# Supplementary Note: Stepwise Variation of an Antibody Fv against a DciA Family Protein from Ottowia thiooxydans

The target is a DciA family protein from Ottowia thiooxydans, and the chain modelled here may be one domain of it.

Target sequence: MQTYRRSTSVSLLQAVEGAPTLSHLSHLASQSAVRLALIRPLMPKLLQAAVQAGALEEGSWCLLVPNSAAAAKLRQMTPSLLEVLQARGHPVEKLRIKIITTTGQPGFRR

Starting antibody Fv, heavy-chain and light-chain variable domains: VH: EVQLVESGGGLVQPGRSLRLSCAASGFTISNHFMHWVRQAPGKGLEWVSGINNPVGNTDYADSVKGRFTISRDNAKNSLYLQMNSLRAEDTALYYCAKITLSGSSKDYYFFYWGQGTLVTVSS VL: DIQMTQSPSSLSASVGDRVTITCRASQSIDYFLNWFQHKPGKAPKLLIYGASRLKSGVPSRFSGSGSGTDFTLTISSLQPEDFATYYCQQDMDLQQPTFGQGTKLEIK

Here is the predicted structure of the unmutated complex.
């Protein structure tokens, strides 16, 4: 019978093995920032100031906005933004839009 | 075929105004970044002003900010540069240019240039 | 804004020479760097986009390399029609696409 310590260690190790490293997170953040820099000029000035780059996960990219009006405008533009990203060599298969509250925490997400 | 034709250049005294026009054909300017770029005698290319035509954002080089105004008329498919309070250092060949916003063509990253219109500011 | 610095400002060379021109950006522009050829009385002509991609119809003797802040245009065997002024230009910021000061290539 395996000891409690051995079983717990295996479970924790499996969870850690699934998590990205700090270096990998820094790389993904950089790739997300580049994508935002490429498409920010396509946005109205007020949206440009408000939008933030979010998580990039295997073709799914998140953009963070302060309210539902900004989210609606960004959603309306999504087809053209994805087309530009494709043309500039930084494709995104799916754009997710997350609303961030005034405290900087993500808003409701689907 | 994409074509850009600039006009409105000429000889003008310092402090006066001039309006440049750029007639576009072969594409609709409302979907593109449009720019004015100039070259003073013996100098390199200098970006002057740009407009993001889908949303209407405008920007200017510091050297012309407050004096020049970029605008467009989508119905006439034309770009304009209103140049007020002209100075001798504004003497240049002024080009109209576009940048492709999408990869719908094989050469999606390049400027299309007009032939330029000459502005000479001299007393 | 993003400043672009070219080197050298002028260069003398003979037909058949290999020519190298460099361009440095004030901040990382990834690979969003274009090279233009400009001859007096003509509109500027795009040669290289995306730092290294040859525009359709441009001779293969032209090549580009680099990423981040440091970029190079190379002409492998100079031809008589290549005497012109060459500009780098960043388009990472499509709203404010800035140019280098230019490199004048003259016949020796």
């Amino acid at each position: 019978m395996q000891t409690y310590r051995r079983s717990t260690s295996v479970s924790l190790l499996q969870a850690v093995e699934g998590a990205p490293t700090l270096s990998h997170l820094s790389h993904l953040a950089s790739q997300s920032a580049v994508r935002l820099a490429l498409i920010r000029p396509l946005m109205p000035k007020l949206l440009q100031a408000a939008v933030q780059a979010g998580a990039l996960e295997e073709g799914s990219w998140c953009l963070l906005v302060p309210n539902s009006a900004a989210a609606a405008k960004l959603r309306q533009m999504t087809p053209s933004l994805l087309e530009v990203l494709q043309a500039r060599g930084h494709p995104v298969e799916k754009l997710r839009i997350k609303i961030i509250t005034t405290t900087g925490q993500p808003g409701f997400r689907r | 075929e994409v074509q850009l034709v600039e006009s409105g250049g000429g000889l003008v005294q310092p402090g006066r105004s001039l309006r440049l026009s750029c007639a576009a054909s072969g594409f609709t300017i409302s979907n593109h970044f449009m720019h004015w770029v100039r070259q003073a005698p013996g100098k390199g290319l200098e970006w002057v002003s740009g407009i993001n035509n889908p949303v209407g954002n405008t920007d200017y080089a510091d050297s012309v900010k407050g004096r020049f105004t970029i605008s467009r008329d989508n119905a006439k498919n034309s770009l304009y540069l209103q140049m007020n309070s002209l100075r001798a250092e504004d003497t240049a060949l002024y080009y109209c240019a576009k940048i492709t916003l999408s990869g719908s063509s094989k050469d999606y990253y390049f400027f299309y240039w007009g032939q330029g219109t000459l502005v000479t500011v001299s007393s | 804004d993003i400043q672009m610095t070219q080197s050298p400002s002028s260069l003398s060379a003979s037909v058949g020479d290999r020519v190298t021109i460099t361009c440095r950006a004030s901040q990382s522009i990834d690979y969003f760097l274009n090279w233009f050829q400009h001859k007096p009385g003509k509109a500027p002509k795009l040669l290289i986009y995306g730092a290294s991609r040859l525009k359709s119809g441009v001779p293969s003797r032209f090549s580009g390399s680099g990423s981040g802040t440091d970029f190079t245009l190379t002409i492998s065997s100079l031809q008589p029609e290549d005497f012109a002024t060459y500009y780098c230009q960043q388009d990472m910021d499509l709203q404010q696409p800035t140019f280098g000061q230019g490199t004048k290539l003259e016949i020796k």

All structures and all effects described below were computed from models of the interface, and none was measured by experiment. Antibody residues are numbered sequentially along each chain.

**Trial 1.** The reference is at first the starting antibody, and the trial makes one swap, heavy-chain N53Y in CDR-H2. The variant ranks far higher than the reference and replaces it. Heavy-chain Asn53 has no steady contact with the target, whereas Tyr53 comes lightly against target Leu42, Glu83 and Val84. Its neighbours Pro54 and Val55 both gain contact with target Met77, and the side chain of heavy-chain Asn57 now hydrogen-bonds to the backbone of target Pro41, although heavy-chain Phe33 loses its contact with that proline. A likely reason is that the large aromatic side chain reaches a surface the small asparagine leaves empty.

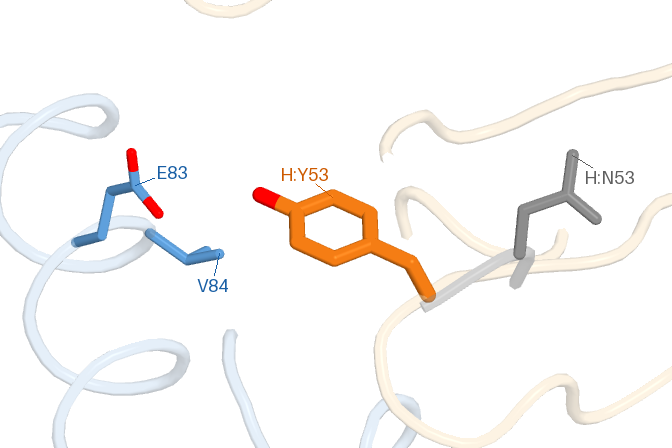
Close-up of heavy-chain N53Y, with the old side chain in gray, the new one in orange and target residues Glu83 and Val84 in blue. The close-ups each come from a single predicted structure, whose polar contacts are dashed; the text follows the consensus of the predictions, so the two can differ.

**Trial 2.** Two swaps are made together, heavy-chain D59L in CDR-H2 and light-chain Y31H in CDR-L1. The pair is predicted to bind far more weakly, and the reference stays as it was. In the reference, heavy-chain Asp59 forms a salt bridge with target Lys45, while light-chain Tyr31 hydrogen-bonds to the backbone of target Arg88 and touches target His90. Neither Leu59 nor His31 keeps a steady contact. Leucine has no charge to offer a lysine, which probably accounts for part of the loss, but the trial does not separate the two swaps.

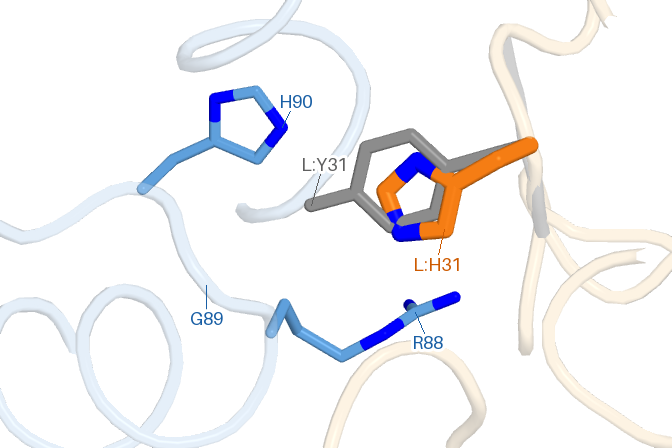
Close-up of light-chain Y31H, with target residues Arg88, Gly89 and His90.

**Trial 3.** Heavy-chain N57G in CDR-H2 is combined with light-chain F32L in CDR-L1. This variant ranks far lower than the reference, which is kept. Heavy-chain Asn57 hydrogen-bonds through its side chain to the backbone of target Pro41 and Met43 and lies against target Lys45. Light-chain Phe32 rests on target Leu38, Arg88 and His90. The variant's placement on the target is too uncertain for its new contacts to be read. Glycine has no side chain with which to make the hydrogen bonds of asparagine, a plausible contribution to the drop, though the share due to F32L is unknown.

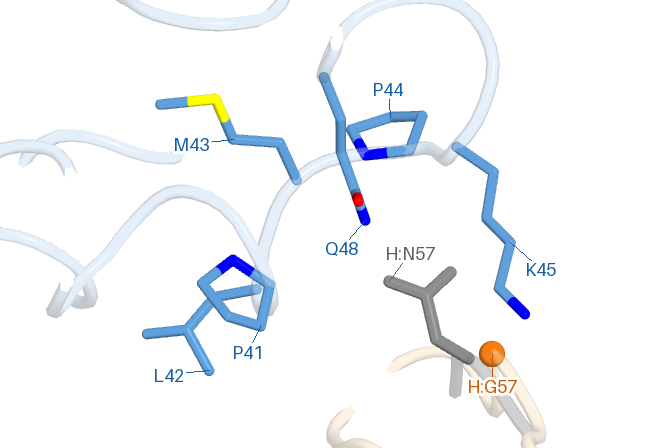
Close-up of heavy-chain N57G, with the variant laid onto the earlier design's pose and target residues Pro41, Leu42, Met43, Pro44, Lys45 and Gln48.

**Trial 4.** Three swaps enter at once: heavy-chain V55I in CDR-H2, and light-chain Y31N and F32Y in CDR-L1. Together they are predicted to be advantageous, and all three pass into the reference. Heavy-chain Val55 touches target Pro44 and Met77; Ile55 keeps both and adds Met43. Light-chain Tyr31 gives up its contacts with Arg88 and His90 on becoming asparagine. Light-chain Tyr32 stays against target Leu38 and Arg88, as Phe32 did, and adds side-chain hydrogen bonds to the backbone of Arg88 and to His90. Elsewhere, heavy-chain Tyr53 gains a hydrogen bond to target Glu83 and contact with Ser80, while heavy-chain Asn52 loses a hydrogen bond to the backbone of Pro41. The hydroxyl that tyrosine adds to the ring at light-chain position 32 may make up for what is lost at position 31, but no single swap can be credited.

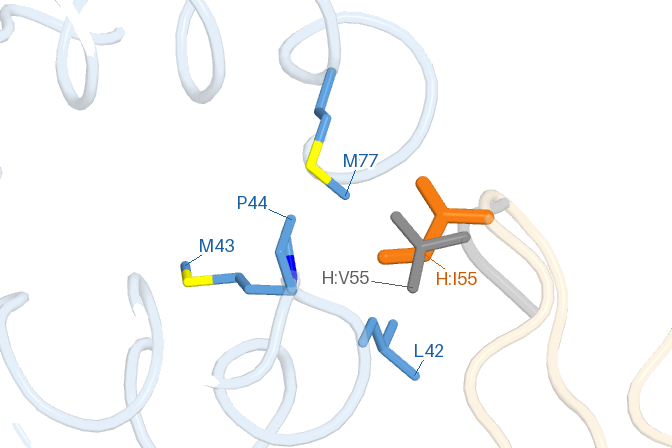
Close-up of heavy-chain V55I, with target residues Leu42, Met43, Pro44 and Met77.

**Trial 5.** The swaps are heavy-chain F111Y in CDR-H3 and light-chain D30L in CDR-L1. As a pair they are predicted to be strongly damaging, so the reference is unchanged. Heavy-chain position 111 has no steady target contact with either residue. Light-chain Asp30 lies only at the edge of target Val34 and His90, and Leu30 settles against Val34. Heavy-chain Leu101 loses target Ala87, and light-chain Asp93 loses target Pro41, while heavy-chain Asn52 and Ile55 gain contacts with Pro41 and Leu42 respectively. Exchanging a charged side chain for a greasy one beside a histidine may be unfavorable, yet the contacts do not explain so large a fall.

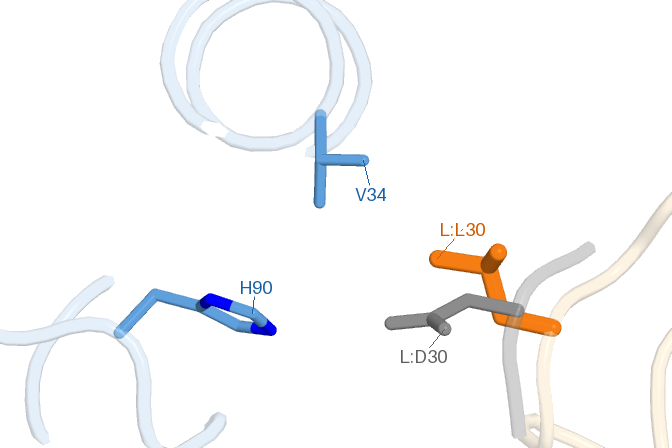
Close-up of light-chain D30L, with target residues Val34 and His90.

**Trial 6.** A single swap, heavy-chain Y108G, falls in CDR-H3. It is predicted to be tolerated, ranking about level with the reference, and is not carried forward. Neither Tyr108 nor Gly108 has a steady contact with the target in these models, and the one recorded gain is a hydrogen bond from the side chain of heavy-chain Asn52 to the backbone of target Pro41. The absence of contact at position 108 is the simplest explanation for the small effect.

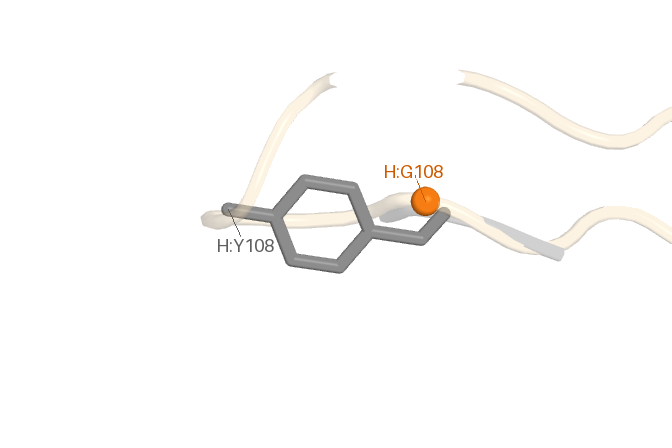
Close-up of heavy-chain Y108G, where no target residue is close enough to be drawn.

**Trial 7.** Heavy-chain F33R, in CDR-H1, is tried alone. The variant ranks lower than the reference and is set aside. Phe33 rests against target Leu42, and Arg33 still touches it, but the antibody shifts on the target. Heavy-chain Ile55 leaves Met43 and Pro44, heavy-chain Pro54 leaves Ser80, and both move to target Gln76. Arginine replaces an uncharged aromatic ring with a positive charge, which probably suits a leucine less well.

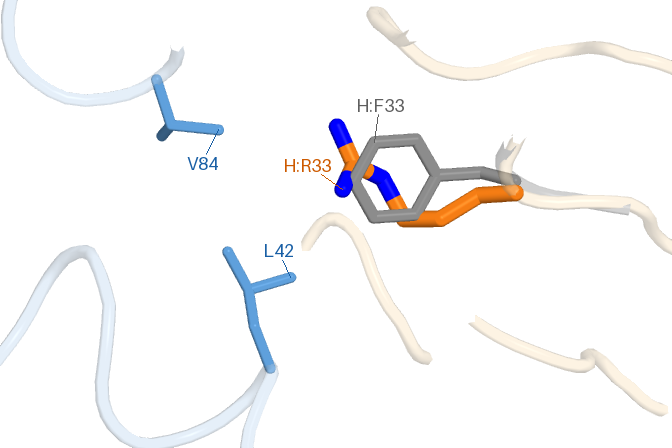
Close-up of heavy-chain F33R, with the old binder laid onto the new pose and target residues Leu42 and Val84.

**Trial 8.** Heavy-chain N52I in CDR-H2 is paired with light-chain I29V in CDR-L1. The pair is predicted to bind more tightly than the reference, and both swaps are carried forward. Heavy-chain Asn52 only grazes target Pro41 and Leu42, whereas Ile52 lies firmly against Leu42. Light-chain position 29 has no steady target contact before or after. Heavy-chain Tyr53 also gains contact with target Val84. A nonpolar side chain facing a leucine is a reasonable source of the gain, although I29V was not tested separately.

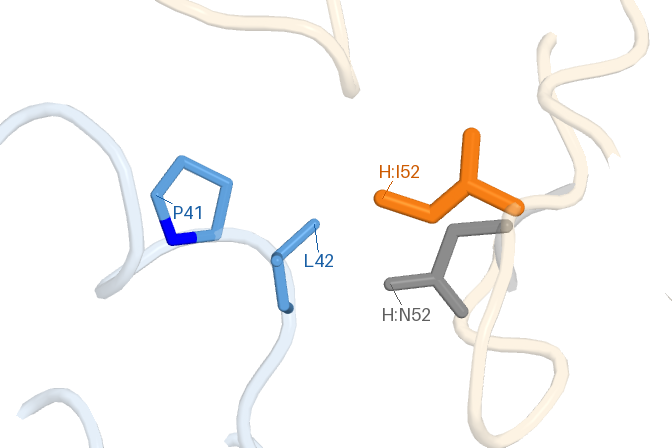
Close-up of heavy-chain N52I, with target residues Pro41 and Leu42.

**Trial 9.** Light-chain D30L, in CDR-L1, is made with light-chain K55Q, in CDR-L2. This combination ranks far lower, and the reference holds. Leu30 again exchanges slight contact with target Val34 and His90 for a firmer one with Val34, and position 55 touches nothing steadily with either residue. Light-chain Met92 gains target Leu38, but heavy-chain Asp59 loses its salt bridge with Lys45, Tyr53 loses Val84 and Leu101 loses Arg88. D30L has now appeared in two poorly ranked pairs with different partners, which makes it suspect without proving it responsible.

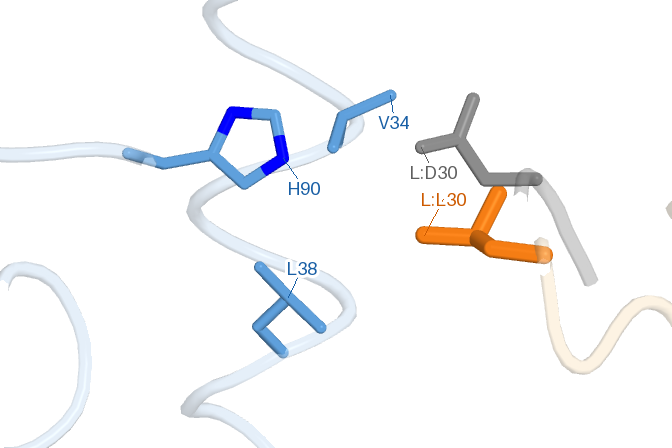
Close-up of light-chain D30L, with target residues Val34, Leu38 and His90.

**Trial 10.** Two neighbours in CDR-L3 change, light-chain L94I and Q95R. The double swap is predicted to be strongly damaging and is not adopted. Leu94 rests against target Arg88, and Gln95 lies at the margin of target Pro41. The model gives no dependable placement for the variant, so its contacts cannot be compared. Arg95 brings a positive charge to a region that already holds target Arg88, a possible source of repulsion, but the effect of L94I is not isolated.

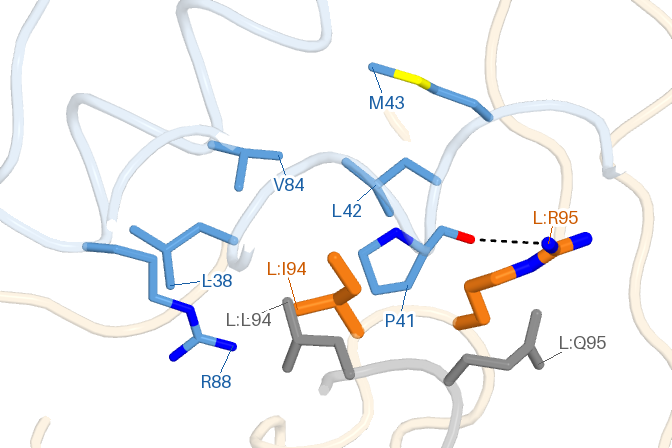
Close-up of light-chain L94I and Q95R, with target residues Leu38, Pro41, Leu42, Met43, Val84 and Arg88.

**Trial 11.** Only heavy-chain L101Y, in CDR-H3, is changed. It is predicted to bind far more weakly, and the reference remains. Leu101 touches target Ala87 and Arg88; Tyr101 keeps Arg88 but loses Ala87. Light-chain Asp93 also loses target Pro41, while heavy-chain Ile52 gains it. Tyrosine is bulkier than leucine and may fit less well beside the small alanine.

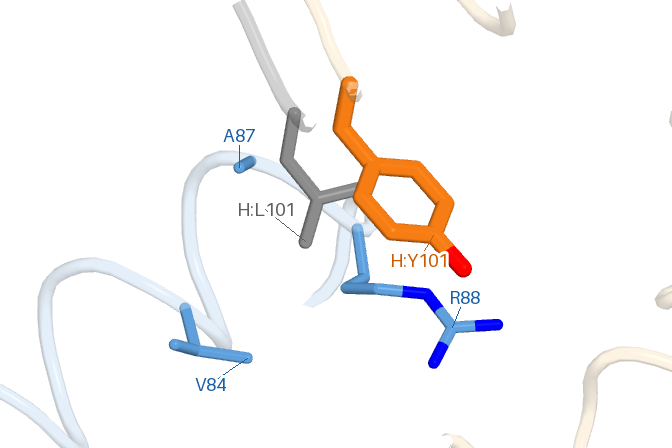
Close-up of heavy-chain L101Y, with target residues Val84, Ala87 and Arg88.

**Trial 12.** Light-chain L94Q, in CDR-L3, is the sole swap. The variant ranks far lower than the reference and is dropped. Leu94 lies against target Arg88, and no reliable pose is available to show what Gln94 does instead. Because nothing else changes, the predicted loss belongs to this position, where a polar amide seems a poor substitute for a nonpolar side chain.

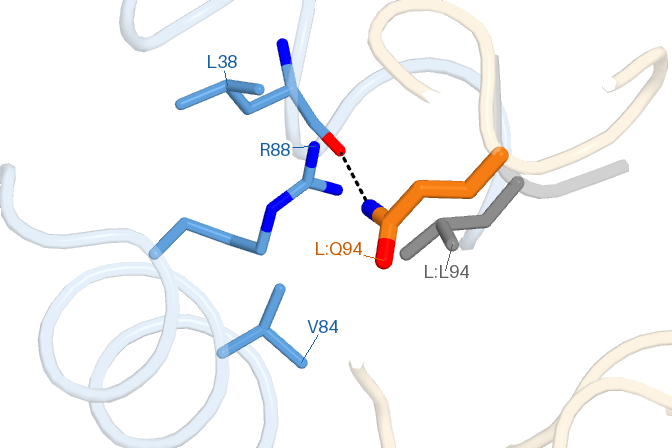
Close-up of light-chain L94Q, with target residues Leu38, Val84 and Arg88.

**Trial 13.** Heavy-chain F33I in CDR-H1 is joined by heavy-chain P54A in CDR-H2. Together they are predicted to be strongly damaging, and neither enters the reference. Phe33 loses target Leu42 on becoming isoleucine, and Pro54 loses Leu42, Met77 and Ser80 on becoming alanine. Heavy-chain Tyr53 turns to Leu42 and gives up its hydrogen bonds to Ser80 and Glu83. Both replacements are smaller than the originals, which may leave the surface less well covered.

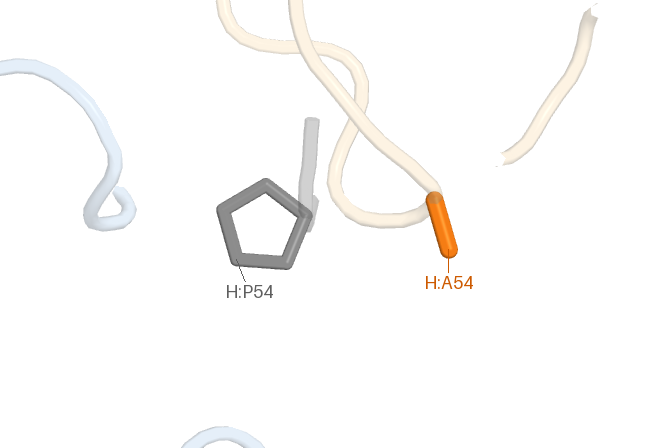
Close-up of heavy-chain P54A, with the old binder laid onto the new pose and no target residue close enough to be drawn.

**Trial 14.** The swaps are heavy-chain Y53I and P54M, both in CDR-H2, and light-chain D93K in CDR-L3. The triple variant ranks far lower, leaving the reference in place. Tyr53 hydrogen-bonds to target Ser80 and Glu83 and touches Val84; Ile53 has no steady contact. Met54 keeps only Met77 of the three residues Pro54 meets, and Lys93 loses target Pro41. The salt bridge between heavy-chain Asp59 and target Lys45 is lost as well. Isoleucine cannot form the side-chain hydrogen bonds of tyrosine, a probable part of the loss, though the three swaps are not separated.

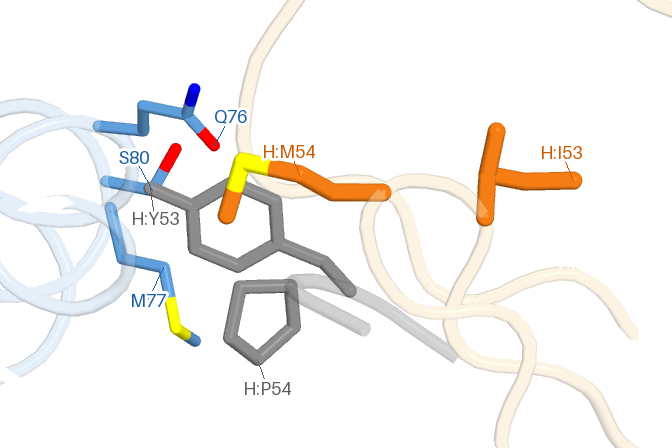
Close-up of heavy-chain P54M and Y53I, with the old binder laid onto the new pose and target residues Gln76, Met77 and Ser80.

**Trial 15.** Heavy-chain I55H and N57F are both in CDR-H2. The pair is predicted to bind far more weakly, and the reference is retained. Ile55 touches target Met43 and Pro44, but His55 moves to Met77. Asn57 loses its hydrogen bonds to the backbone of Pro41 and Met43, and Phe57 rests on Pro44 instead. Heavy-chain Tyr53 also loses its hydrogen bond to Ser80 and its contact with Val84. Like glycine in Trial 3, phenylalanine has no side-chain group to replace those hydrogen bonds, which may explain part of the fall.

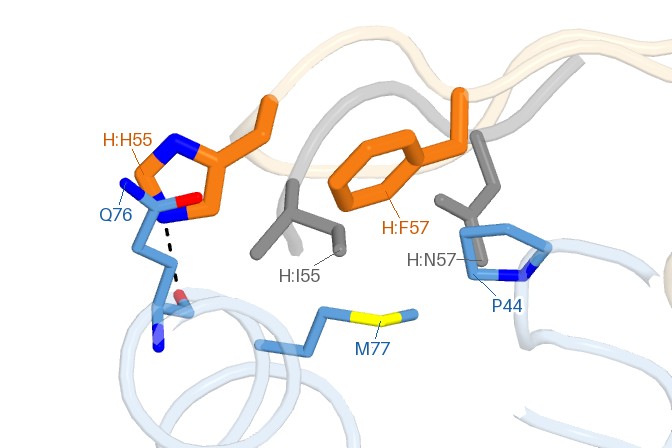
Close-up of heavy-chain N57F and I55H, with the old binder laid onto the new pose and target residues Pro44, Gln76 and Met77.

The best design overall is the one from Trial 8, which ranks far higher than the starting antibody. It carries heavy-chain N52I, N53Y and V55I, and light-chain I29V, Y31N and F32Y.

Best design, heavy-chain and light-chain variable domains: VH: EVQLVESGGGLVQPGRSLRLSCAASGFTISNHFMHWVRQAPGKGLEWVSGIIYPIGNTDYADSVKGRFTISRDNAKNSLYLQMNSLRAEDTALYYCAKITLSGSSKDYYFFYWGQGTLVTVSS VL: DIQMTQSPSSLSASVGDRVTITCRASQSVDNYLNWFQHKPGKAPKLLIYGASRLKSGVPSRFSGSGSGTDFTLTISSLQPEDFATYYCQQDMDLQQPTFGQGTKLEIK

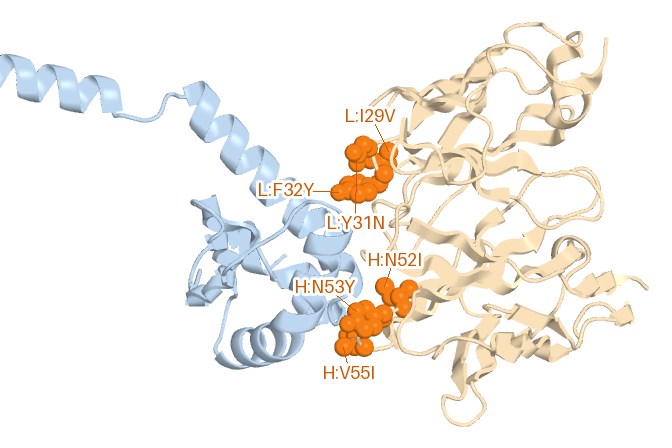
The whole complex of the best design, with the target in pale blue, the binder in pale orange and the side chains that differ from the start as orange spheres.

**What this target wants from a binder.** The predictions favor a CDR-H2 that covers the target from Pro41 to Lys45 and reaches across to Met77, Ser80, Glu83 and Val84. The clearest single gain is tyrosine at heavy-chain position 53. Nonpolar side chains are favored at positions 52 and 55, and proline at 54, though these come from combined swaps. Position 57 appears to need a side chain that can hydrogen-bond to the target's backbone, and position 59 a negative charge for Lys45, again with partners present. Heavy-chain position 33 favors an aromatic ring: arginine alone ranks lower, and isoleucine fails in a pair.

Around Arg88, leucine is favored at heavy-chain position 101 over tyrosine, and at light-chain position 94 over glutamine, both shown by single swaps. Light-chain Tyr32 suits Leu38, Arg88 and His90 in the best design, while Asp91 forms a salt bridge with Arg88 but is never varied. The predictions advise against leucine at light-chain position 30, with some doubt, and against removing the charge at heavy-chain position 59 or the hydrogen-bonding side chain at 57. Heavy-chain position 108 appears free to vary. More contact is not by itself a guide, since some variants gain contacts and still rank far lower.